An aspartate sits on a target helix with arginines for neighbours, a lone acid in a strongly basic patch. Close by, exposed tryptophans and a greasy loop offer a very different surface. A binder for this site has to satisfy both kinds of neighbourhood, and the steps below follow one small protein as its residues are changed against them.

The target is a type II toxin-antitoxin system mRNA interferase toxin of the RelE/StbE family, from Hyphomicrobiales. Toxins of this family stop growth by cutting messenger RNA.

Target sequence: MAEPKTSAENNEIKWELAPGFKDSWKKYLKTNSGIKEAMREFDRCKRAVPPIQLPGKMKDHKLDGPLKGYYDCHLDDDVILIYKPIGNGGYKLFRLCEHADLKGPKARILVSHLK

The binder is a 94-residue miniprotein: a first helix, three strands joined by loops, and a second helix.

Starting binder: QLAKKFKLDGGVYRVEYSWNRYELGDDDDDDFLLYLALTIYDKKGNVVARVNIYLDKPDENIEKVLEEFLRKEFGAKKVEFDPKKGTATIELKQ

Backbone model:
Amino acid sequence: MAEPKTSAENNEIKWELAPGFKDSWKKYLKTNSGIKEAMREFDRCKRAVPPIQLPGKMKDHKLDGPLKGYYDCHLDDDVILIYKPIGNGGYKLFRLCEHADLKGPKARILVSHLK
Amino acid sequence: QLAKKFKLDGGVYRVEYSWNRYELGDDDDDDFLLYLALTIYDKKGNVVARVNIYLDKPDENIEKVLEEFLRKEFGAKKVEFDPKKGTATIELKQ
Repeated sequence: MAEPKTSAENNEIKWELAPGFKDSWKKYLKTNSGIKEAMREFDRCKRAVPPIQLPGKMKDHKLDGPLKGYYDCHLDDDVILIYKPIGNGGYKLFRLCEHADLKGPKARILVSHLK
Repeated sequence: QLAKKFKLDGGVYRVEYSWNRYELGDDDDDDFLLYLALTIYDKKGNVVARVNIYLDKPDENIEKVLEEFLRKEFGAKKVEFDPKKGTATIELKQ
């Protein structure tokens, strides 16, 4: 099998990872094996041309307050993906977290780690 | 079916595909998305759709996976591969 091409080499819709993403992925994959299939569904819908709307159960939506400008969707019970569109149909994945991380003072702490 | 969502009429289309992976972590196969990236062209060479098909292992039979997907999700009635170029010609139902 030939070596796979990266998404950048294919000149396709861009996909970026923020520095904290990989650690959070590894953390939640240990306890929520379903997040891989959810991530496939997220990527399939978001990178399709034309785009496909995510299933309603993933509750894809724009965030408010301290997290204004970010989006979240649900990958599993109490596992949330924080992401942003980056233009041209692309997106940047910031990290996985839990619902409690989006509430009150924790939201401000989370924001400080996303920038 | 995806052909309907992408508003593809019947007729002949050309598909370019390439095998890709993207790291989500560092440790094992569950830390990667393994996928075929598809670009679908009309007869004039315009891109009319892009979509990914996910693979469970790097050694899957790519043409088999792709043919099953094209028949099921696009309603292709004819699929002819050129594996050397990573392309296929497909005929869609009307």

The acid is the target's Asp43, with the target's Arg40, Arg44 and Arg47 around it. The target's Trp15 and Trp25 supply the aromatic surface, and its Val49, Pro50 and Ile52 the greasy loop. Every structure here is computed, and every effect rests on how a structure prediction model rates the interface; nothing has been measured, so real binding is unknown. The best design so far is called the baseline, and each step is compared with it.

## Step 1: Phe6, Arg21 and Leu24

The swaps are phenylalanine 6 to arginine, arginine 21 to glutamine and leucine 24 to glutamine. The triple variant is a drop: it is predicted to bind the target far worse, and the baseline stays. In the baseline, the binder's Phe6, on helix 1, rests against the target's Pro50 and Ile52. The binder's Leu24, in a loop, lies against the target's Trp15, Phe21 and Trp25, while its Arg21 only grazes the target's Lys5. The model cannot place the variant reliably, so its new contacts can't be read. A likely factor is that charged or polar side chains replace greasy ones facing greasy surface, but the three swaps can't be separated.

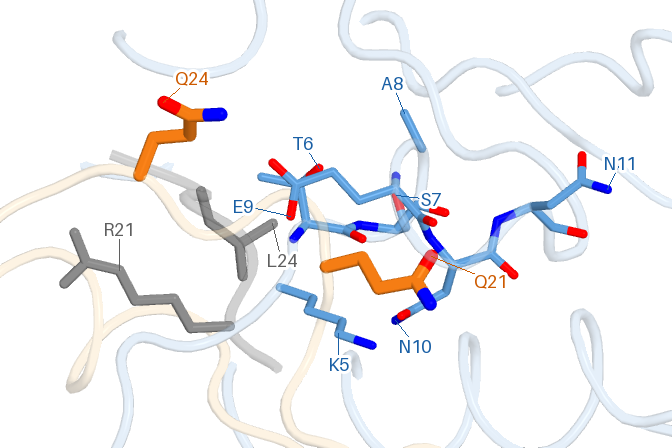
Close-up of leucine 24 to glutamine and arginine 21 to glutamine, with the variant laid onto the earlier design's pose: old side chains gray, new ones orange, and target residues including Lys5, Asn10 and Asn11 blue. Dashes in these pictures mark polar contacts in a single prediction; only those that persist from model to model count as bonds in the text.

## Step 2: Lys5 and Asn20

The swaps are lysine 5 to glutamate and asparagine 20 to tyrosine. The double variant is predicted to bind on par with the baseline, so neither swap is carried forward. The binder's Lys5, on helix 1, only brushed the target's Ile52, and Glu5 has no lasting contact. On strand 1, the binder's Asn20 gives up a hydrogen bond to the target's Asn10, and Tyr20 leans on the target's Lys5 instead. The neighbouring Trp19 of the binder also picks up the target's Met1, Ala2 and Glu3, while the binder's Leu33 loses the target's Asp43. Gains and losses may simply offset each other.

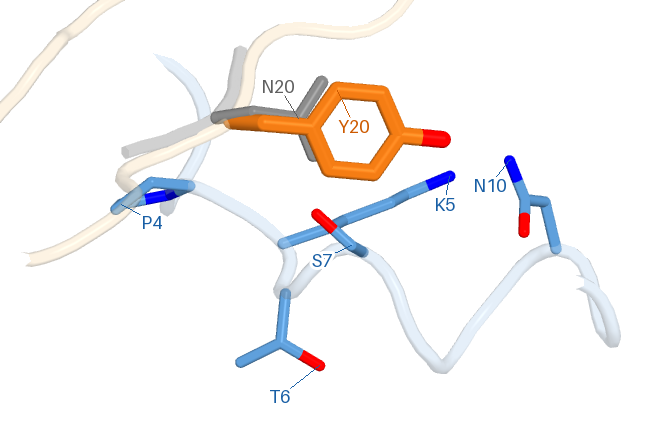
Close-up of asparagine 20 to tyrosine, with the target's Lys5 and Asn10 among the residues drawn.

## Step 3: Phe6

The swap is phenylalanine 6 to asparagine. Set against the baseline, this variant is predicted to be a weaker binder of the target, and it is set aside. The baseline's Phe6 lies against the target's Pro50 and Ile52; Asn6 makes only slight contact with the target's Val49 and Pro50. The probable reason is that a smaller, polar side chain covers less of this greasy loop. Here the swap stands alone, so the loss can be assigned to position 6.

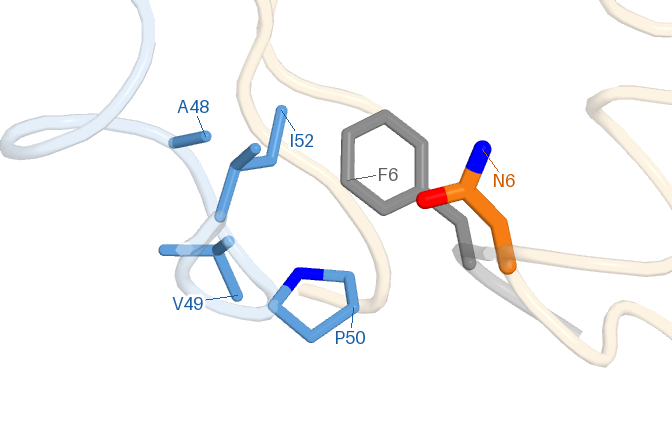
Close-up of phenylalanine 6 to asparagine, with the target's Ala48, Val49, Pro50 and Ile52.

## Step 4: Asp56

The swap is aspartate 56 to asparagine. After it, the binder is predicted to hold the target more loosely, and the baseline is kept. The binder's Asp56 sits in the loop after strand 3, where it forms a salt bridge with the target's Arg40. Asn56 still hydrogen-bonds to that arginine, but it carries no charge. The binder's Leu24 gains contact with the target's Met39, which does not appear to make up the difference. The loss of charge attraction is the likely cause.

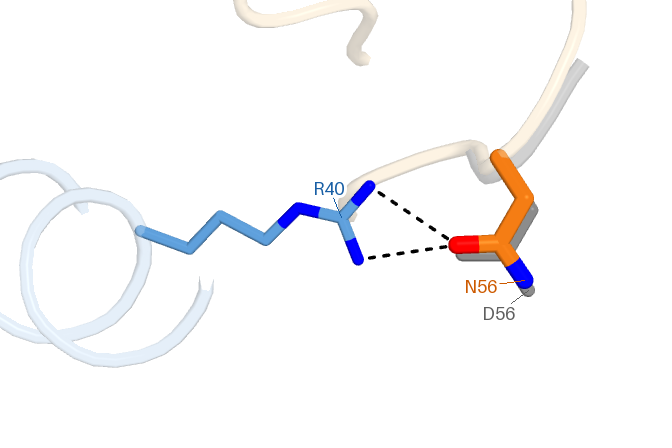
Close-up of aspartate 56 to asparagine, with the target's Arg40.

## Step 5: Ile62

The swap is isoleucine 62 to valine. Predicted binding to the target after it: unchanged, tentatively, so the baseline keeps its isoleucine. On helix 2, the binder's Ile62 touches the target's Met1, a contact the slightly smaller valine does not hold. Elsewhere, the binder's Asn20 gains a hydrogen bond to the backbone of the target's Lys5, and the binder's Leu24 and Leu33 reach the target's Met39. Against that, the binder's Tyr22 loses its hydrogen bond to the backbone of the target's Trp15, and Leu33 comes away from the same tryptophan. The contact at Met1 seems to matter little.

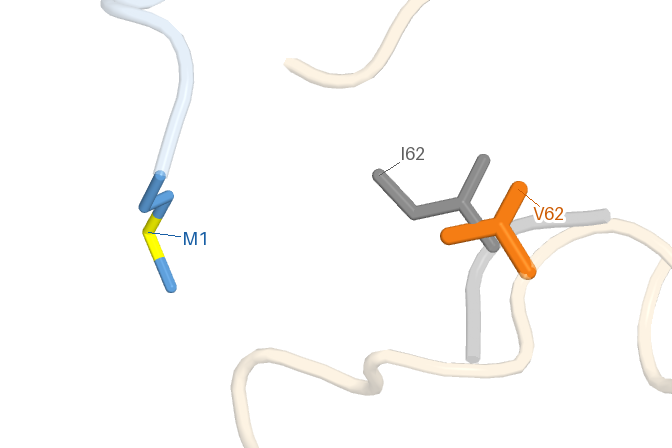
Close-up of isoleucine 62 to valine, with the target's Met1.

## Step 6: Arg21

The swap is arginine 21 to histidine. Adding it to the binder should make predicted binding tighter, and the variant becomes the new baseline. The binder's Arg21, on strand 1, merely grazed the target's Lys5, and His21 has no steady contact at all. The visible gains are elsewhere: the binder's Asn20 now hydrogen-bonds to the target's Glu12, and its Leu24 and Leu33 reach the target's Met39, though its Asn52 loses a hydrogen bond to the target's Asp43. Easing the repulsion between arginine and lysine may help, but the contacts don't settle the matter.

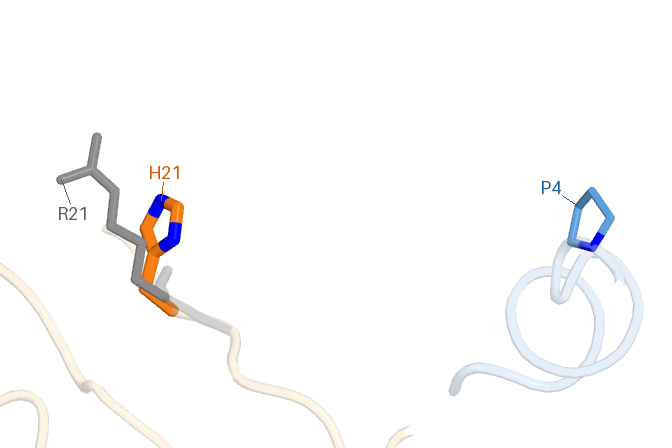
Close-up of arginine 21 to histidine, with the target's Pro4.

## Step 7: Asp56

The swap is aspartate 56 to arginine. This variant is a drop: it is predicted to bind the target far worse, and the baseline stands. The salt bridge to the target's Arg40 disappears, and Arg56 finds no stable partner. The adjoining Leu55 of the binder also loses its backbone hydrogen bond to Arg40. The binder's Asn52 regains its hydrogen bond to the target's Asp43, with no sign of rescue. Like charges repel, which probably explains why arginine fares worse here than the neutral asparagine of Step 4.

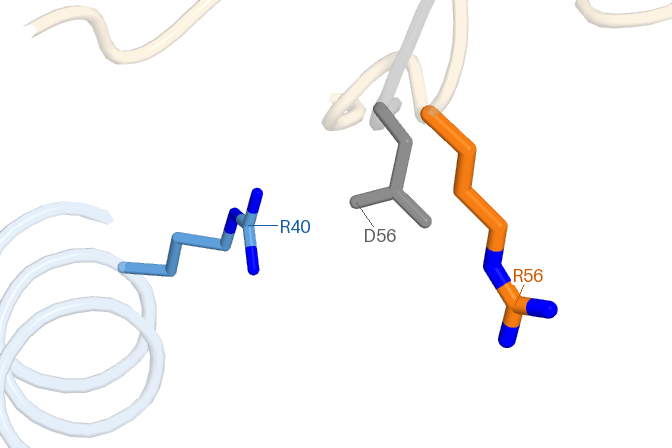
Close-up of aspartate 56 to arginine, with the target's Arg40.

## Step 8: Gly25, Lys44 and Tyr54

The swaps are glycine 25 to aspartate, lysine 44 to serine and tyrosine 54 to arginine. The triple variant is predicted to bind far more weakly than the baseline, and none of it is kept. The binder's Tyr54, on strand 3, had lain across the target's Arg40, Asp43 and Arg44, with hydrogen bonds to Asp43 and to the backbone of Arg44. The binder's Gly25 only skimmed the target's Lys22 and Trp25, and its Lys44 had no steady contact. The variant's pose is too uncertain to compare. Arg54 would add positive charge beside the target's arginines, a plausible problem, though the swaps were not tested apart.

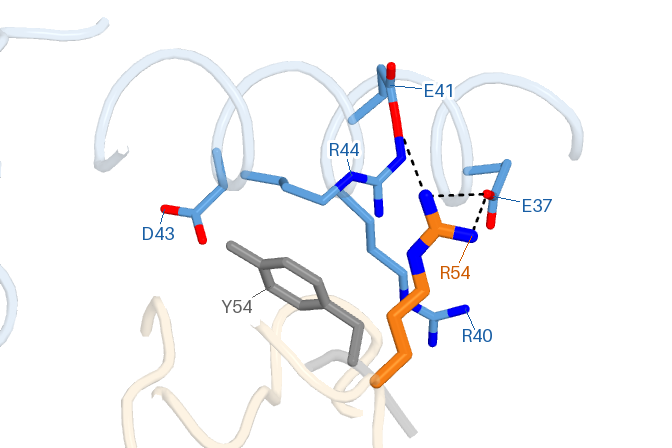
Close-up of tyrosine 54 to arginine, with the target's Arg40, Asp43 and Arg44 among the residues drawn.

## Step 9: Asn20

The swap is asparagine 20 to histidine. Set against the baseline, this variant is predicted to be a weaker binder of the target, and asparagine remains. The binder's Asn20 hydrogen-bonds to the target's Glu12. His20 leaves that acid and turns to other partners: it hydrogen-bonds to Asn10 and to the backbone of Lys5 and Thr6, and leans on Lys5 and Asn10, all on the target. The binder's Asn52 regains the target's Asp43, while its Leu33 loses the target's Met39. On paper this is a richer set of contacts, so the contacts alone don't explain the loss.

## Step 10: Tyr35 and Leu55

The swaps are tyrosine 35 to phenylalanine and leucine 55 to isoleucine. After them, the binder is predicted to hold the target far more loosely, and the baseline is unchanged. The binder's Tyr35, on strand 2, hydrogen-bonds to the target's Arg47. Phe35, which has no hydroxyl group, just brushes it. The binder's Leu55 had a backbone hydrogen bond to the target's Arg40, and Ile55 keeps only a faint touch. Two more hydrogen bonds vanish, from the binder's Asn20 to the target's Glu12 and from the backbone of the binder's Asp29 to the target's Lys36; one forms between the binder's Asn52 and the target's Asp43. Lost polar contacts are a likely cause, but the share of each swap is unknown.

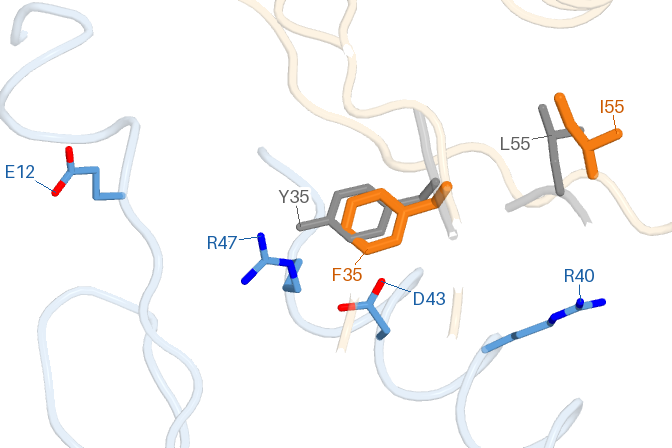
Close-up of tyrosine 35 to phenylalanine and leucine 55 to isoleucine, with the target's Glu12, Arg40, Asp43 and Arg47.

## Step 11: Arg50

The swap is arginine 50 to alanine. Predicted binding to the target after it: reduced, tentatively, and arginine stays in the baseline. The binder's Arg50, on strand 3, lies along the target's Asn11 and Val49 and hydrogen-bonds to the backbone of Asn11. Ala50 keeps the backbone-to-backbone hydrogen bond with Val49 and still touches it, but everything at Asn11 is gone. The backbone of the binder's Asp30 gains a hydrogen bond to the target's Lys36. Alanine is probably just too short to replace what arginine did.

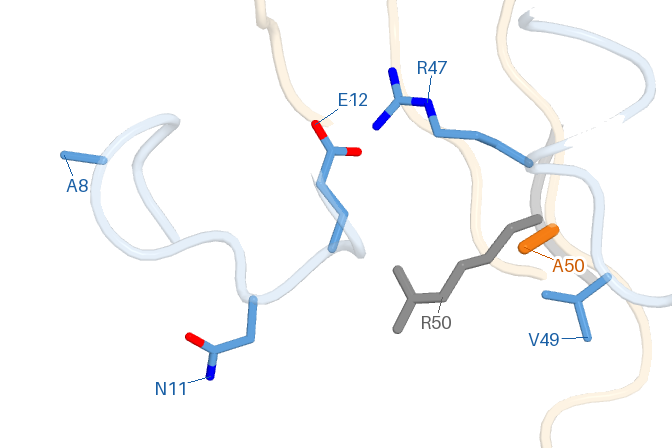
Close-up of arginine 50 to alanine, with the target's Asn11 and Val49 among the residues drawn.

## Step 12: Lys5, Asp31 and Arg50

The swaps are lysine 5 to arginine, aspartate 31 to glutamate and arginine 50 to alanine. Adding all three to the binder should make predicted binding much weaker, and the baseline holds. Position 50 loses the target's Asn11, as in Step 11. The binder's Glu31, in the loop before strand 2, no longer makes the hydrogen bond that Asp31 had with the target's Trp25. Arg5 does settle against the target's Ile52, and the binder's Asn52 regains the target's Asp43. Alanine 50 alone gave a smaller predicted loss, so the other swaps seem to add harm, but which one is unclear.

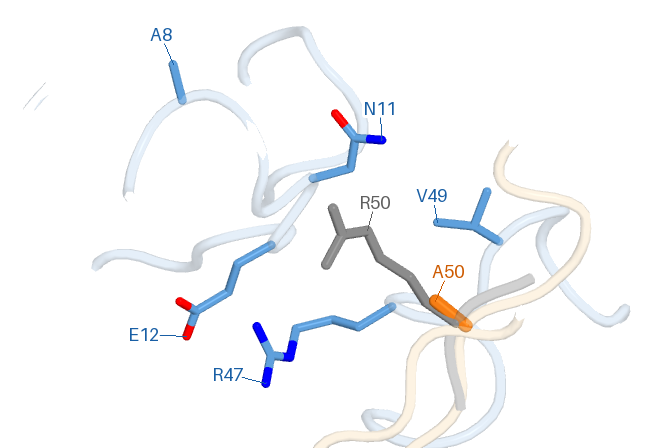
Close-up of arginine 50 to alanine, with the target's Asn11, Glu12, Arg47 and Val49 among the residues drawn.

## Step 13: Leu2

The swap is leucine 2 to proline. This variant is a drop: it is predicted to bind the target far worse, and the baseline keeps its leucine. The binder's Leu2, near the start of helix 1, only grazed the target's Ile52, and Pro2 has no steady contact. Two hydrogen bonds elsewhere also go: the binder's Asn20 to the target's Glu12, and the binder's Tyr54 to the backbone of the target's Arg44. So small a direct contact does not explain so large a predicted loss.

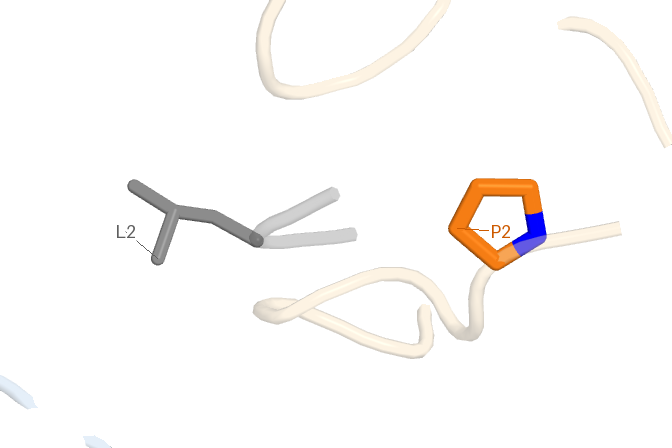
Close-up of leucine 2 to proline, with the old binder laid onto the new pose and no target residue close enough to be drawn.

## Step 14: Asp30 and Phe32

The swaps are aspartate 30 to glutamate and phenylalanine 32 to threonine. The double variant is predicted to bind more strongly than the baseline, and it becomes the new baseline. The binder's Asp30, in the loop before strand 2, had a salt bridge with the target's Lys36. Glu30 trades it for contact with the target's Leu29 and a backbone hydrogen bond to Lys36. Position 32 keeps its own backbone hydrogen bond to Lys36 whichever side chain it carries. Glutamate's extra length may help it reach Leu29, though the benefit can't be divided between the two swaps.

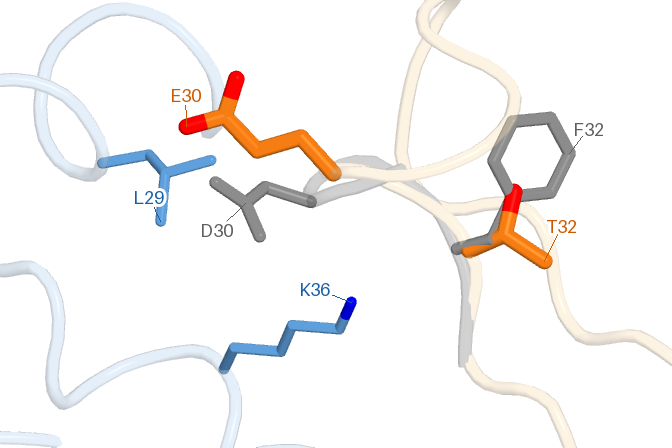
Close-up of aspartate 30 to glutamate and phenylalanine 32 to threonine, with the target's Leu29 and Lys36.

## Step 15: Tyr22, Val48 and Asn52

The swaps are tyrosine 22 to valine, valine 48 to leucine and asparagine 52 to proline. Set against the baseline, the triple variant is predicted to be a weaker binder of the target, and it is not carried forward. The binder's Tyr22, on strand 1, touches the target's Trp15, Asp43 and Tyr91 and hydrogen-bonds to Tyr91; the smaller Val22 keeps only Trp15. Leu48 grazes the target's Val49 and Pro50 just as Val48 did, and Pro52 presses more firmly on the target's Asp43, Arg44 and Arg47. The whole pose shifts, and the binder's Asn20, Tyr54 and Leu55 lose hydrogen bonds to the target's Glu12, Arg44 and Arg40. Valine's lost reach may contribute, but nothing isolates it.

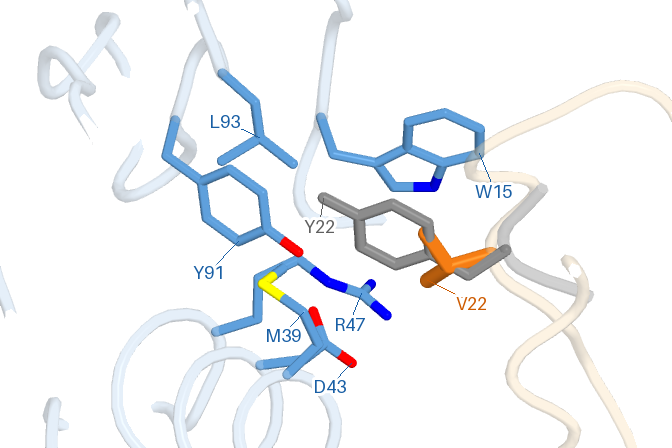
Close-up of tyrosine 22 to valine, with the target's Trp15, Asp43 and Tyr91 among the residues drawn.

## Step 16: Phe6, Tyr22 and Val47

The swaps are phenylalanine 6 to tyrosine, tyrosine 22 to isoleucine and valine 47 to alanine. After them, the binder is predicted to hold the target more tightly, and the variant becomes the new baseline. Tyr6 sits against the target's Val49 and Pro50 and adds a hydrogen bond to the backbone of Pro50, though it gives up Ile52. Ile22 keeps the target's Trp15 and Asp43 but leaves Tyr91. Position 47, in a loop, has no steady contact before or after. Tyrosine keeps an aromatic ring at position 6 and adds a polar group, which may help; the three swaps remain untested singly.

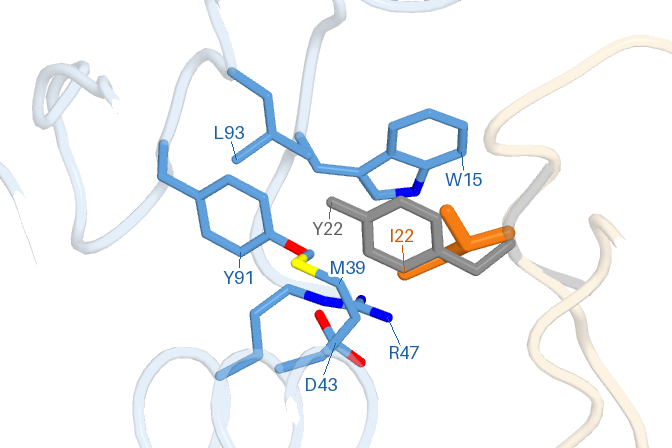
Close-up of tyrosine 22 to isoleucine, with the target's Trp15, Asp43 and Tyr91 among the residues drawn.

## Step 17: Ile22, Glu23 and Gly25

The swaps are isoleucine 22 to valine, glutamate 23 to tryptophan and glycine 25 to aspartate. Predicted binding to the target after them: greatly reduced, and the baseline stays. Locally, contacts multiply. Trp23 spreads over the target's Trp15, Leu17, Phe21 and Trp25, Asp25 forms a salt bridge with the target's Lys22, and Val22 has backbone hydrogen bonds to the target's Trp15 and Arg47. But the pose shifts, and helix 1 pays: the binder's Leu2 leaves the target's Ile52, and its Tyr6 loses both Val49 and the hydrogen bond at Pro50. Tryptophan's bulk may drive the shift, though the swaps came together.

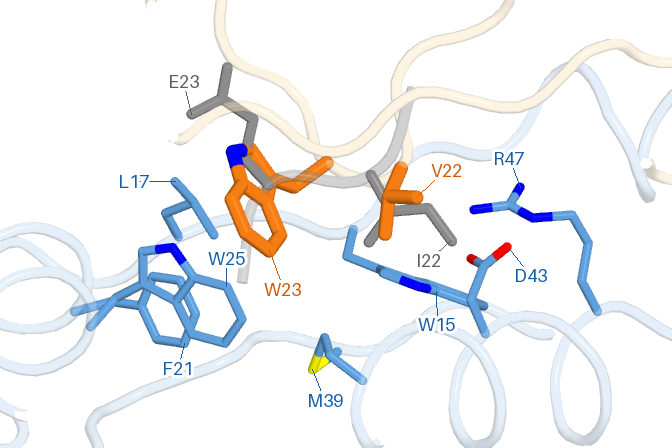
Close-up of glutamate 23 to tryptophan and isoleucine 22 to valine, with the old binder laid onto the new pose and the target's Trp15, Phe21 and Trp25 among the residues drawn.

## Step 18: Glu23, Tyr54 and Asp56

The swaps are glutamate 23 to glutamine, tyrosine 54 to leucine and aspartate 56 to glutamate. Adding all three to the binder should make predicted binding much weaker, and the baseline is retained. Leu54 still rests on the target's Arg40 and Arg44, but both of Tyr54's hydrogen bonds, to Asp43 and to the backbone of Arg44, are lost. Glu56 keeps the negative charge yet only skims Arg40, and Gln23 no longer touches the target's Lys22. The binder's Ser18 and Trp19 gain contacts at the target's Lys5, Asn10 and Pro4, while its Asn20 loses Glu12. Leucine's side chain can't hydrogen-bond, a likely part of the loss, but not one that can be isolated.

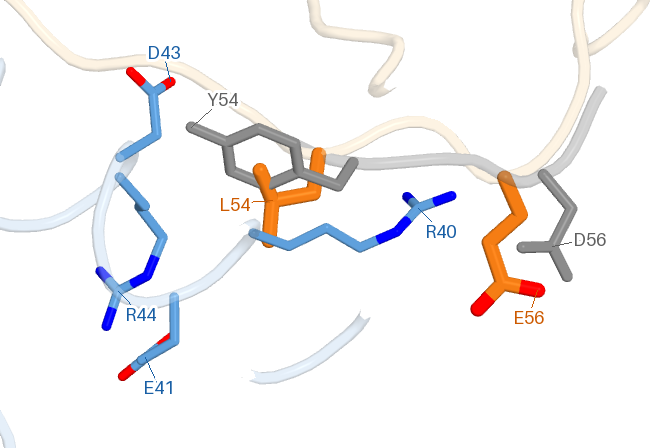
Close-up of tyrosine 54 to leucine and aspartate 56 to glutamate, with the target's Arg40, Glu41, Asp43 and Arg44.

## Step 19: Ile22 and Gly25

The swaps are isoleucine 22 to phenylalanine and glycine 25 to aspartate. The double variant is a drop: it is predicted to bind the target far worse, and the baseline is unchanged. The binder's Ile22 had lain against the target's Trp15 and Asp43, and its Gly25 lightly touched Lys22 and Trp25. The model finds no dependable placement for the variant, so the contacts can't explain the result. Size alone is a poor explanation for position 22, since earlier baselines held a tyrosine there.

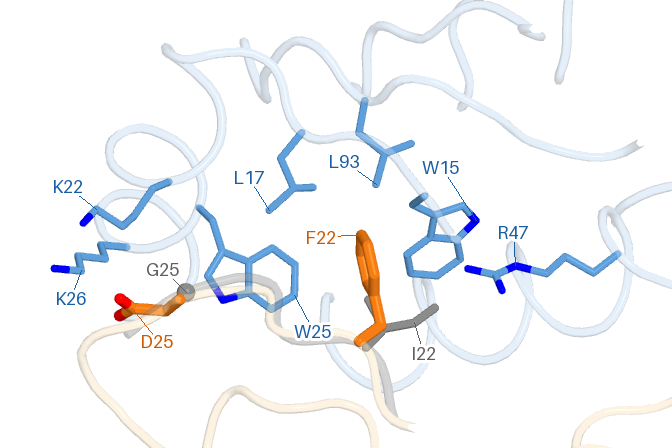
Close-up of isoleucine 22 to phenylalanine and glycine 25 to aspartate, with the target's Trp15, Lys22 and Trp25 among the residues drawn.

## The best design

The overall best is the variant from Step 16. It carries tyrosine 6, histidine 21, isoleucine 22, glutamate 30, threonine 32 and alanine 47, and it is predicted to bind far better than the starting binder.

Final binder: QLAKKYKLDGGVYRVEYSWNHIELGDDDDEDTLLYLALTIYDKKGNAVARVNIYLDKPDENIEKVLEEFLRKEFGAKKVEFDPKKGTATIELKQ

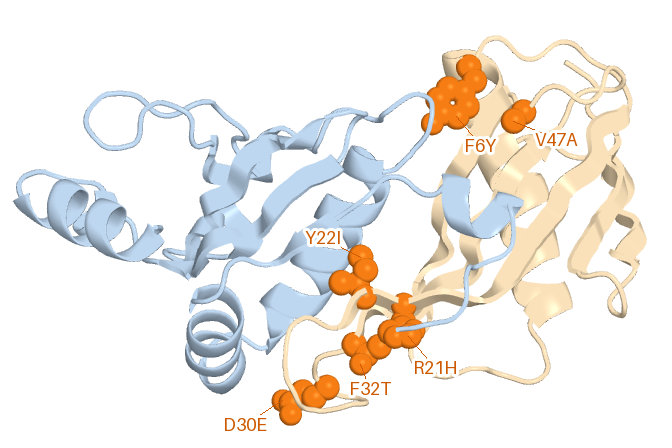
The whole final complex, with the target pale blue, the binder pale orange, and the side chains that differ from the start shown as orange spheres.

## What this target wants from a binder

Around the target's Arg40, the predictions favor a short acid. Aspartate 56 outdoes asparagine and, by more, arginine, each tested alone; glutamate appeared only in a losing combination. Next door, tyrosine 54 serves the target's Asp43 and Arg44 together, and both arginine and leucine there belonged to combinations that fell far. Extra positive charge facing these arginines is best avoided.

At the target's Val49 to Ile52 loop, the predictions favor an aromatic residue at position 6. Asparagine alone is worse, and tyrosine arrived in a winning combination. Arginine 50, with its reach to the target's Asn11, is preferred to alanine, and leucine 2 to proline.

Beside the target's Trp15, isoleucine 22 is part of the best design, while valine and phenylalanine appeared only in losing combinations. Leucine 24 suits the greasy patch around the target's Phe21 and Trp25. Glycine 25 looks worth keeping, since every combination with aspartate there did far worse, though aspartate was never tried alone.

At the edges, asparagine 20 is favored over histidine, and histidine 21 over arginine. Tyrosine 35 and leucine 55 are safest left together, as their swaps were never separated. Glutamate 30 with threonine 32 is predicted to help as a pair. Position 62 accepts valine or isoleucine about equally.

The wider lesson is that new contacts do not guarantee a better prediction. Histidine 20 and the tryptophan 23 combination both gained partners and still fell behind, so a swap is best judged by what the whole interface keeps.